# A nanobody against a Frankia plasmid stabilization protein

A tryptophan on a strand of the target, a plasmid stabilization protein from Frankia, marks the site examined here. Beside it, helices present a mixture of hydrophobic and charged side chains to a nanobody. Every structure below is a prediction, and every binding outcome is inferred from such predictions rather than measured.

Target sequence: MSDLYDVQWSRSARRAIAEELPESVASAVLKLATGPLREEPRRVGKPLHEPFDGLWSARRATYRVIYSIDDDKRLVMIEMVKRRRHSYRP

Starting nanobody: QVQLQESGGGLVQPGGSLRLSCAASGSISSSDIVGWYRQAPGKQREPVAISFNDGSIVYAEPVKGRFTISRDNAQNKVYLQMNSLKPEDTAVYYCWLLAYPRGTYSWGQGTQVTVSS

Backbone model:
């Protein structure tokens, strides 16, 4: 039985979506947040190590989402969204 | 798939106001993410305003304090109130909806906003 998490957005993540990311990347992040991240946050990403203990990272070809998981509140907080800086084909 | 139809675009002088409307063919849930993007000639499409599933809202910096996104889920509509319009706001404005739980994206056809010439 899968229980969905609620997803919340930090101010930094919201700004990234609105100002920093290309539309196609922002769209992909929004899709991740409304489906897989709510359903299986531990499966879609990996836990980070020191000094970022407690945070998780979901990496995709063009972006990386940094988030935390609060099982008591059933909450995933998206803390940061970064465009992956690589120009395989700029 | 929800279909979206924008209206309210047009020609307006600098300093003027317009209100864009976006009618959805299906239900808009409070859990859906809705927003407005715009695309000016020769530029990439960029977000303007986003109303997130957690009730938070973000505006792109050039429009903060001048534009207001709102939604009326009972009538399946999304609005963008645009005040103090500037020539650089000239663009095609697109309404979009990302529906929970499938993450299905819907786009409107766009409505042209032209601020003076």
């Amino acid at each position: 039985m899968s229980d969905l998490y609620d997803v919340q957005w930090s101010r930094s993540a919201r700004r990234a979506i609105a100002e920093e990311l290309p539309e196609s990347v922002a769209s992909a992040v929004l899709k991740l947040a409304t489906g897989p991240l709510r359903e299986e946050p531990r499966r879609v990403g990996k836990p980070l190590h020191e000094p970022f203990d407690g945070l998780w990272s979901a990496r995709r070809a063009t972006y990386r989402v940094i988030y935390s998981i609060d099982d008591d509140k059933r909450l995933v907080m998206i803390e940061m969204v970064k465009r992956r800086r690589h120009s395989y084909r700029p | 798939q929800v279909q979206l139809q924008e209206s309210g675009g047009g020609l307006v002088q600098p300093g003027g106001s317009l209100r864009l409307s976006c009618a959805a063919s299906g239900s808009i849930s409070s859990s859906d993410i809705v927003g407005w993007y715009r695309q000016a000639p020769g530029k990439q499409r960029e977000p303007v305003a986003i109303s997130f599933n957690d009730g938070s809202i973000v505006y792109a910096e050039p429009v903060k304090g001048r534009f207001t996104i709102s939604r009326d889920n009972a009538q399946n509509k999304v609005y963008l109130q645009m005040n103090s319009l500037k020539p650089e706001d000239t663009a095609v404005y697109y309404c979009w909806l990302l529906a929970y739980p499938r993450g299905t994206y819907s786009w409107g056809q766009g409505t042209q906003v032209t601020v003076s010439s």

Numbering is sequential along each chain, with no antibody scheme. Target residues are always labelled as such, and all others belong to the nanobody.

The tryptophan is target W9, which meets CDR2 through F52, N53 and D54. In CDR3, W96 and L98 rest against target L30, Y100 against target R38, and Y105 against target S27 and K31. Framework residues Y37, R45 and W107 gather around target E23. Each step alters the best design so far, called the parent, and its substitutions are kept only if predicted binding improves.

## The strand and the helical surface beside it

When F52Y+N53D+Y100W is introduced into the starting design, predicted binding declines sharply. In the parent, F52 lies against target W9, R14 and I17, while N53 hydrogen-bonds to target W9 and the backbone of target V7. The variant adds a hydroxyl and a charge there, and a larger ring near target R38. It cannot be placed reliably on the target, and no single substitution can be blamed.

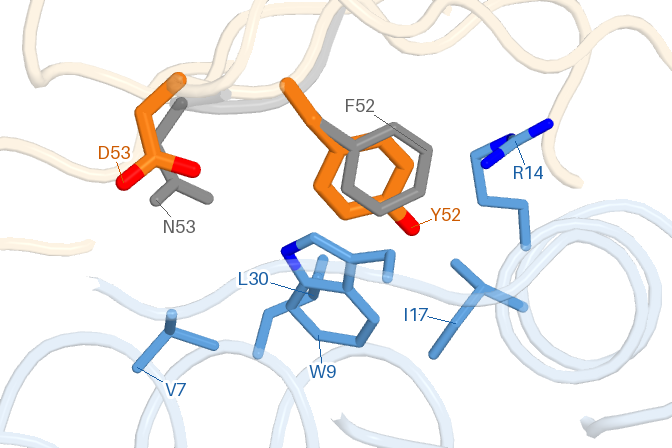
F52Y and N53D overlaid on the parent's pose near target V7, W9, R14 and I17, with old side chains gray, new ones orange and target residues blue. These views use one predicted model apiece and draw its polar contacts as dashes; a bond that most other predictions lack is treated as absent in the text.

With Y105E in place, modelled binding falls. The CDR3 tyrosine lies along target S27 and K31, whereas glutamate keeps only the lysine contact and adds a salt bridge to it. In this parent, the charge pair apparently does not repay the loss of the ring.

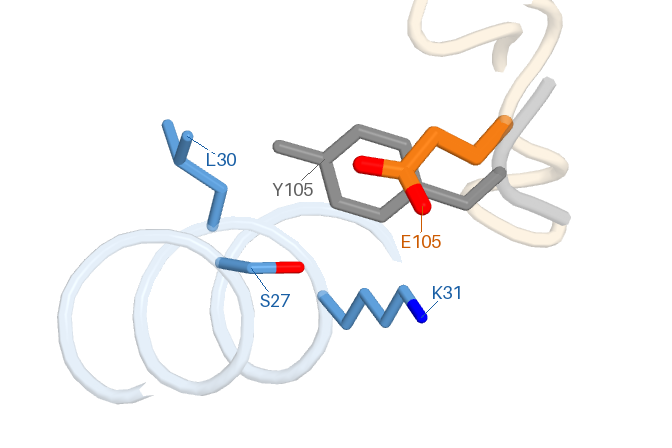
Y105E beside target S27, L30 and K31.

Consider N53P. Relative to the parent, predicted affinity is greatly lowered, and no dependable complex emerges. Proline lacks the side-chain amide available for bonding to target V7 and W9, and it also restricts the backbone, so either effect could unsettle CDR2.

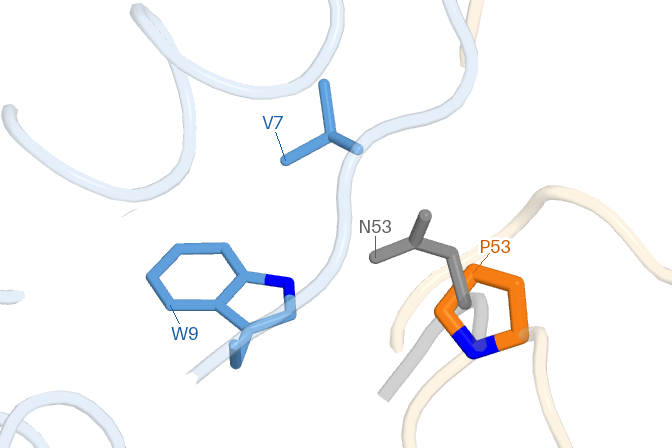
N53P overlaid on the parent's pose beside target V7 and W9.

The computed interaction between the target and the A99N variant benefits, making it the new parent. Neither alanine nor asparagine at this CDR3 position contacts the target consistently. Elsewhere, F52 now reaches target L30, and Y105 hydrogen-bonds to the backbone of target S27, which suggests an indirect effect through loop shape.

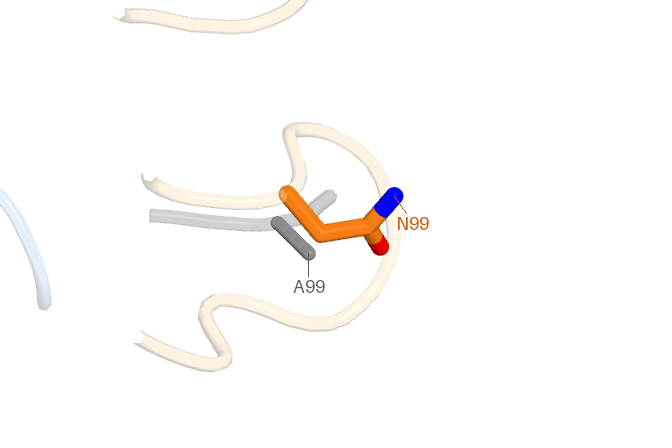
A99N, with no target residue near enough to draw.

When Y105E is introduced into this new parent, predicted binding declines. Glutamate hydrogen-bonds to target S27 and forms a salt bridge with target K31, but gives up the ring's packing and the bond to the serine's backbone. Exposed polar pairs compete with water, which may limit their value here.

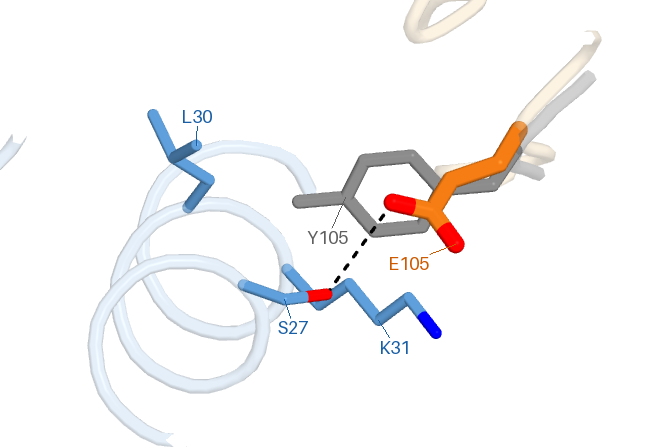
Y105E in the A99N background, near target S27, L30 and K31.

## Around target L30, T34 and R38

With I33L in place, modelled binding falls steeply. I33, in CDR1, only grazes target W9, L30 and T34, yet moving its side-chain branch leaves the nanobody without a credible placement. Such light contacts do not explain so large a loss.

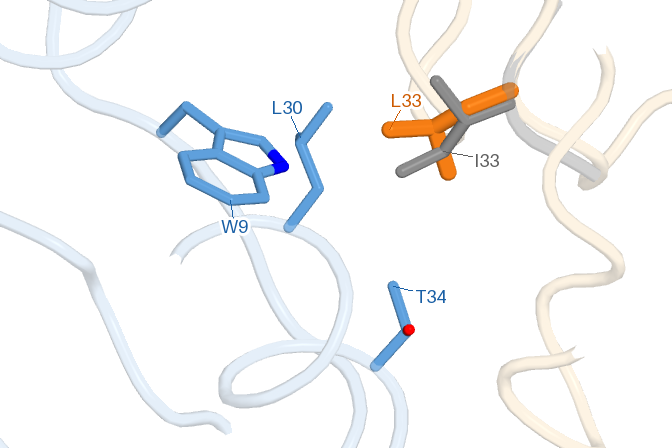
I33L near target W9, L30 and T34.

Consider L98H. Expected affinity drops far below the parent's. L98 in CDR3 sits against target L30 and T34, and with histidine the binding arrangement becomes uncertain. A flat, polar ring is probably a poor match for a patch offering mostly methyl groups.

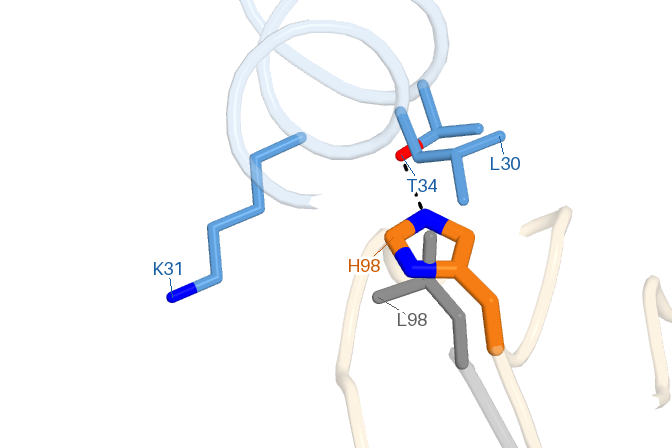
L98H beside target L30, K31 and T34.

The predicted interaction with the I57Y+P101D+R102G variant benefits, and all three substitutions carry forward. Where P101 only brushes target T34 and R38, D101 forms a salt bridge with that arginine. Position 57 in CDR2 goes from a marginal contact with target R14 to a hydrogen bond through its own backbone, while position 102 has no lasting contact before or after.

Meanwhile, Y100 gains hydrogen bonds to target D6 and the backbone of target V7, and F52 loses target L30. A more negative, more flexible CDR3 may settle better beside the arginine, though this step cannot apportion the credit.

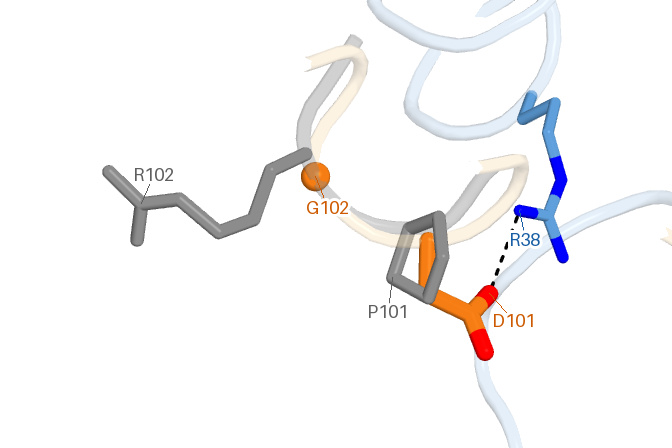
P101D and R102G with target R38.

When Y100K is introduced into the parent, computed binding declines sharply. Y100 spans the site, bonding to target D6 and V7 on the strand while lying against target T34 and R38. Lysine merely skims the latter pair and brings positive charge toward an arginine. New contacts from I33 to target T34 and from the E61 backbone to target E19 evidently do not compensate.

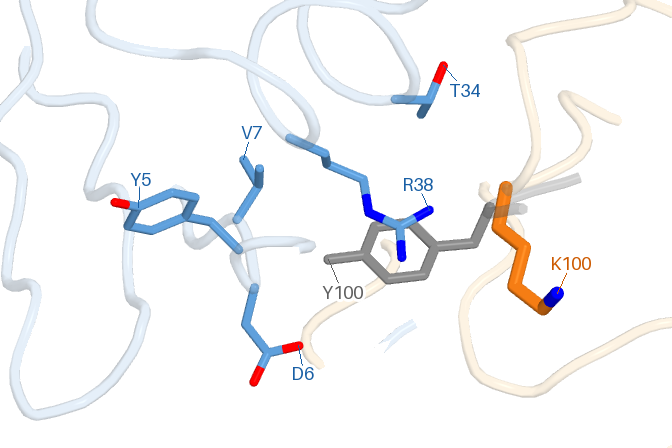
Y100K among target Y5, D6, V7, T34 and R38.

## CDR2 and CDR3 around the strand

With I50V+N53S+S56R in place, predicted binding falls heavily, and the complex is poorly defined. Within CDR2, valine trims a residue that scarcely reaches target I17, serine may be too short to bond with target V7 and W9, and arginine puts like charge beside target R14. Any of these could contribute.

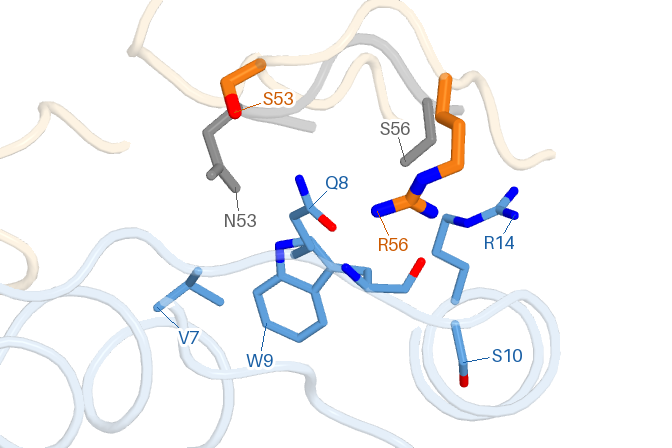
N53S and S56R overlaid on the parent's pose near target V7, Q8, W9 and R14.

Consider Y57Q+Y100F+Y105F. Modelled affinity is greatly lowered, with no trustworthy pose to inspect. Phenylalanine keeps the ring but lacks the hydroxyl that likely links Y100 to target D6 and V7, and Y105 to target S27. That loss is a plausible cause, but Y57Q, beside target R14, cannot be excluded.

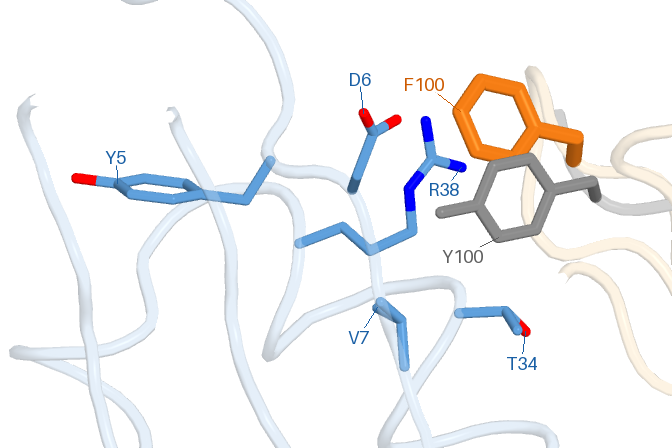
Y100F near target D6, V7, T34 and R38.

The predicted interaction with the F52G variant suffers badly, and the nanobody finds no settled position. Glycine removes the entire ring that fits against target W9, R14 and I17. Because this substitution comes alone, it argues that the packing matters, although a looser CDR2 backbone may add to the cost.

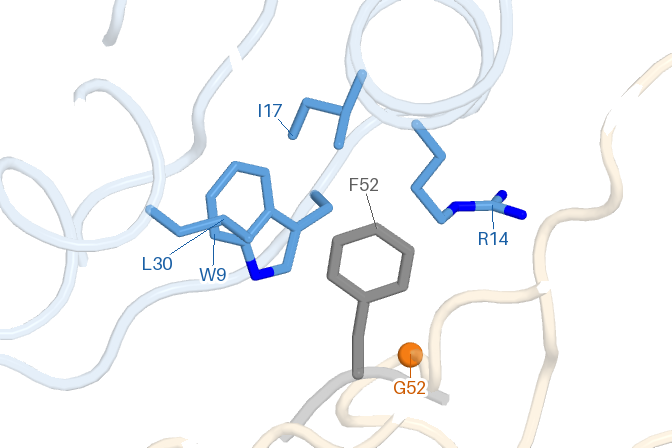
F52G overlaid on the parent's pose near target W9, R14, I17 and L30.

When I33V+Y100Q+G103D enters the parent, expected binding declines steeply and the pose becomes unreliable. Glutamine lacks the ring and reach of Y100, and valine shrinks a side chain lightly touching target W9, L30 and T34. Aspartate may also constrain G103, whose backbone bonds to target K31. These effects cannot be separated.

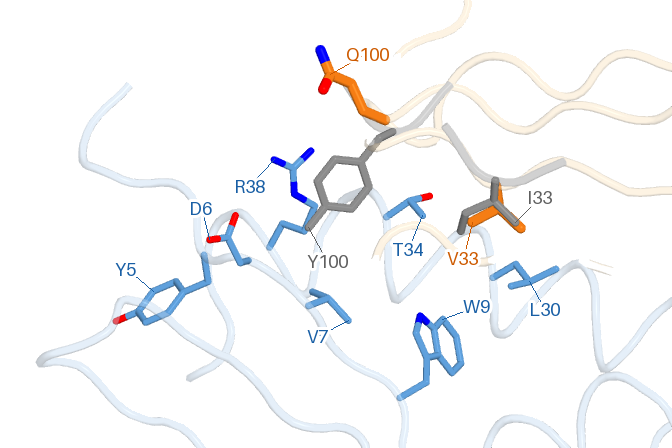
Y100Q and I33V near target D6, V7, W9, L30, T34 and R38.

With S56D+V58Y+W96Y in place, computed binding falls sharply. In the parent, S56 and V58 lean on target R14, V58 also meets target A18, and W96 covers target L30. Aspartate could in principle pair with the arginine, but no convincing complex forms. Crowding at position 58 or reduced coverage at 96 might outweigh any attraction.

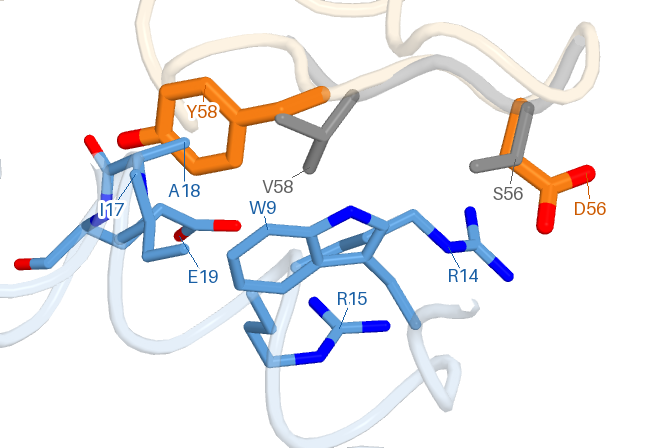
S56D and V58Y overlaid on the parent's pose near target R14, R15, A18 and E19.

Consider I33Y+S56R+L98E. Predicted affinity is much lower than the parent's, and the new contacts cannot be assigned. Tyrosine adds bulk near target L30 and T34, glutamate puts charge where leucine covers that same patch, and arginine faces target R14. Each is a plausible liability.

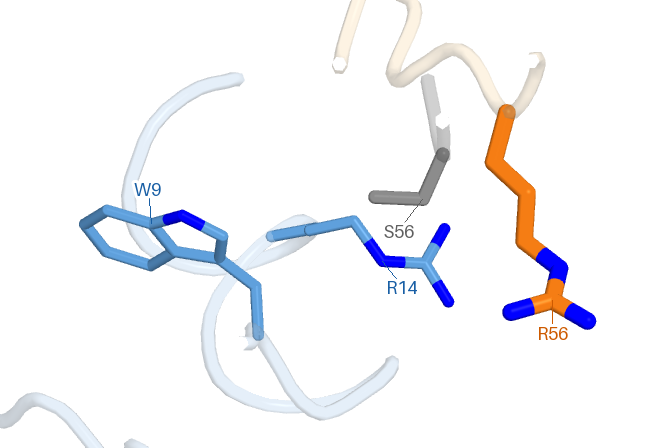
S56R overlaid on the parent's pose beside target W9 and R14.

## The loops facing target S27 to T34

The modelled interaction with the S31T+I33L+Y105E variant benefits, and it becomes the parent. Position 31 in CDR1 has no stable contact before or after. L33 grazes target L30 and T34 but no longer target W9, and E105 only brushes target S27 and K31, where tyrosine makes firmer contact. The E61 backbone gains a bond to target E19, G103 loses its bond to target K31, and K64 approaches the like-charged target R11.

These contacts do not explain the gain. I33L and Y105E each lower predicted binding alone in earlier parents, so their effects appear to depend on context, and nothing isolates S31T as the cause.

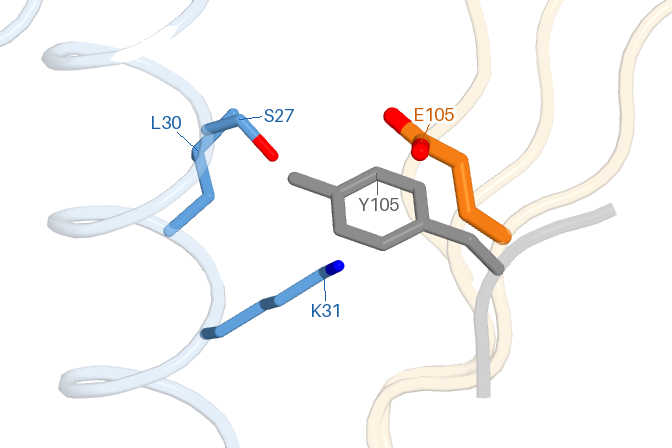
Y105E, as part of S31T+I33L+Y105E, beside target S27, L30 and K31.

When Y57T+G103S+E105P is introduced, predicted binding declines greatly, leaving no clear docking arrangement. G103 and E105 have only faint contacts, with target T34 and with target S27 and K31 respectively, so replacing a glycine and adding a proline may act through CDR3 shape. Threonine could also disturb the backbone bond from position 57 to target R14.

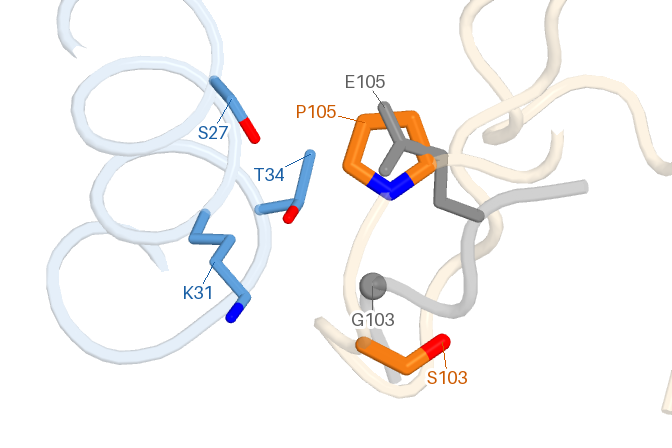
E105P and G103S near target S27, K31 and T34.

With L33P+Y59R+L98T in place, expected binding falls steeply and the pose is uncertain. Threonine offers target L30 less hydrophobic surface than L98 does, and proline may distort CDR1 near the same patch. Y59 in CDR2 hardly reaches target E19, and any attraction arginine adds there does not rescue the combination.

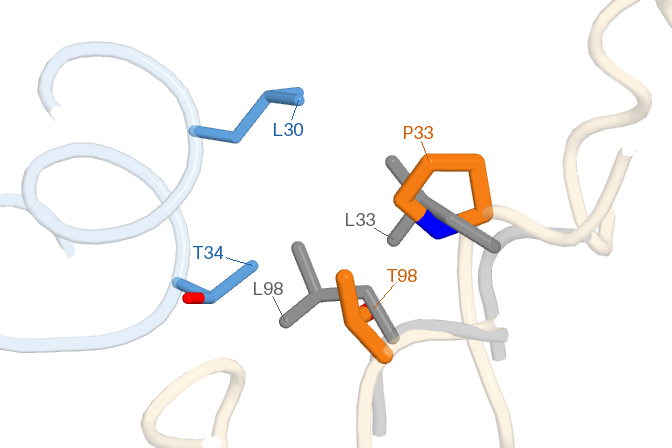
L98T and L33P overlaid on the parent's pose beside target L30 and T34.

Consider F52D+G102L+E105D. Computed affinity is sharply lowered, without a well-defined complex. Aspartate replaces the ring against target W9, R14 and I17 with a small charged group, a likely cost given F52G. The CDR3 substitutions, at positions with little or no contact, may also contribute.

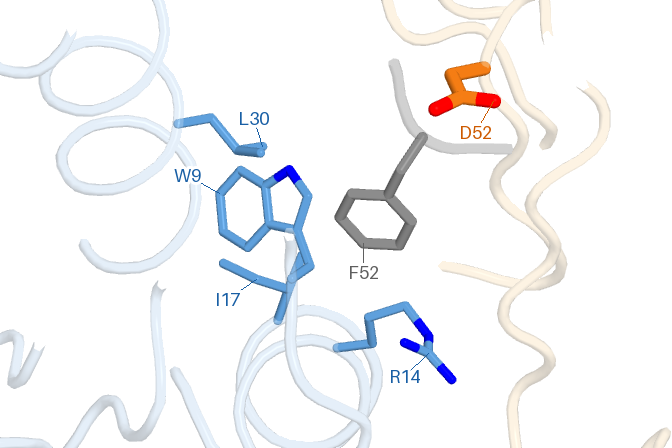
F52D overlaid on the parent's pose near target W9, R14, I17 and L30.

## The whole interface

The best design carries S31T+I33L+I57Y+A99N+P101D+R102G+Y105E. It is predicted to bind far better than the starting nanobody, and its interface is modelled with confidence.

Final sequence: QVQLQESGGGLVQPGGSLRLSCAASGSISSTDLVGWYRQAPGKQREPVAISFNDGSYVYAEPVKGRFTISRDNAQNKVYLQMNSLKPEDTAVYYCWLLNYDGGTESWGQGTQVTVSS

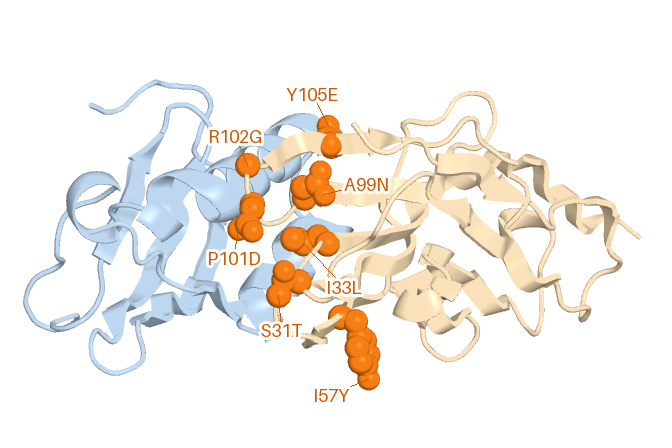
The final complex, with the target pale blue, the nanobody pale orange and side chains that differ from the start as orange spheres.

The predictions favor a binder that holds the strand and helices together. In CDR2, that means an aromatic F52 against target W9, R14 and I17, an amide at N53 bonding to target V7 and W9, and D54 bonding to the strand's backbone. In CDR3, they favor hydrophobic W96 and L98 over target L30, and a tyrosine at 100 linking target D6 and V7 to target R38. An acidic D101 complements that arginine, though it is tested only in combination. Framework Y37 and R45 contact target E23 but are never varied.

The predictions disfavor removing the ring at 52, or placing proline at 53, a polar residue at 98 or lysine at 100. Charge at 56 appears only in losing combinations, so the case against it is weaker. A new salt bridge is no guarantee of better predicted binding, whereas a residue without steady contact, such as N99, can help. Substitutions at 33 and 105 are best judged in the full sequence that will carry them.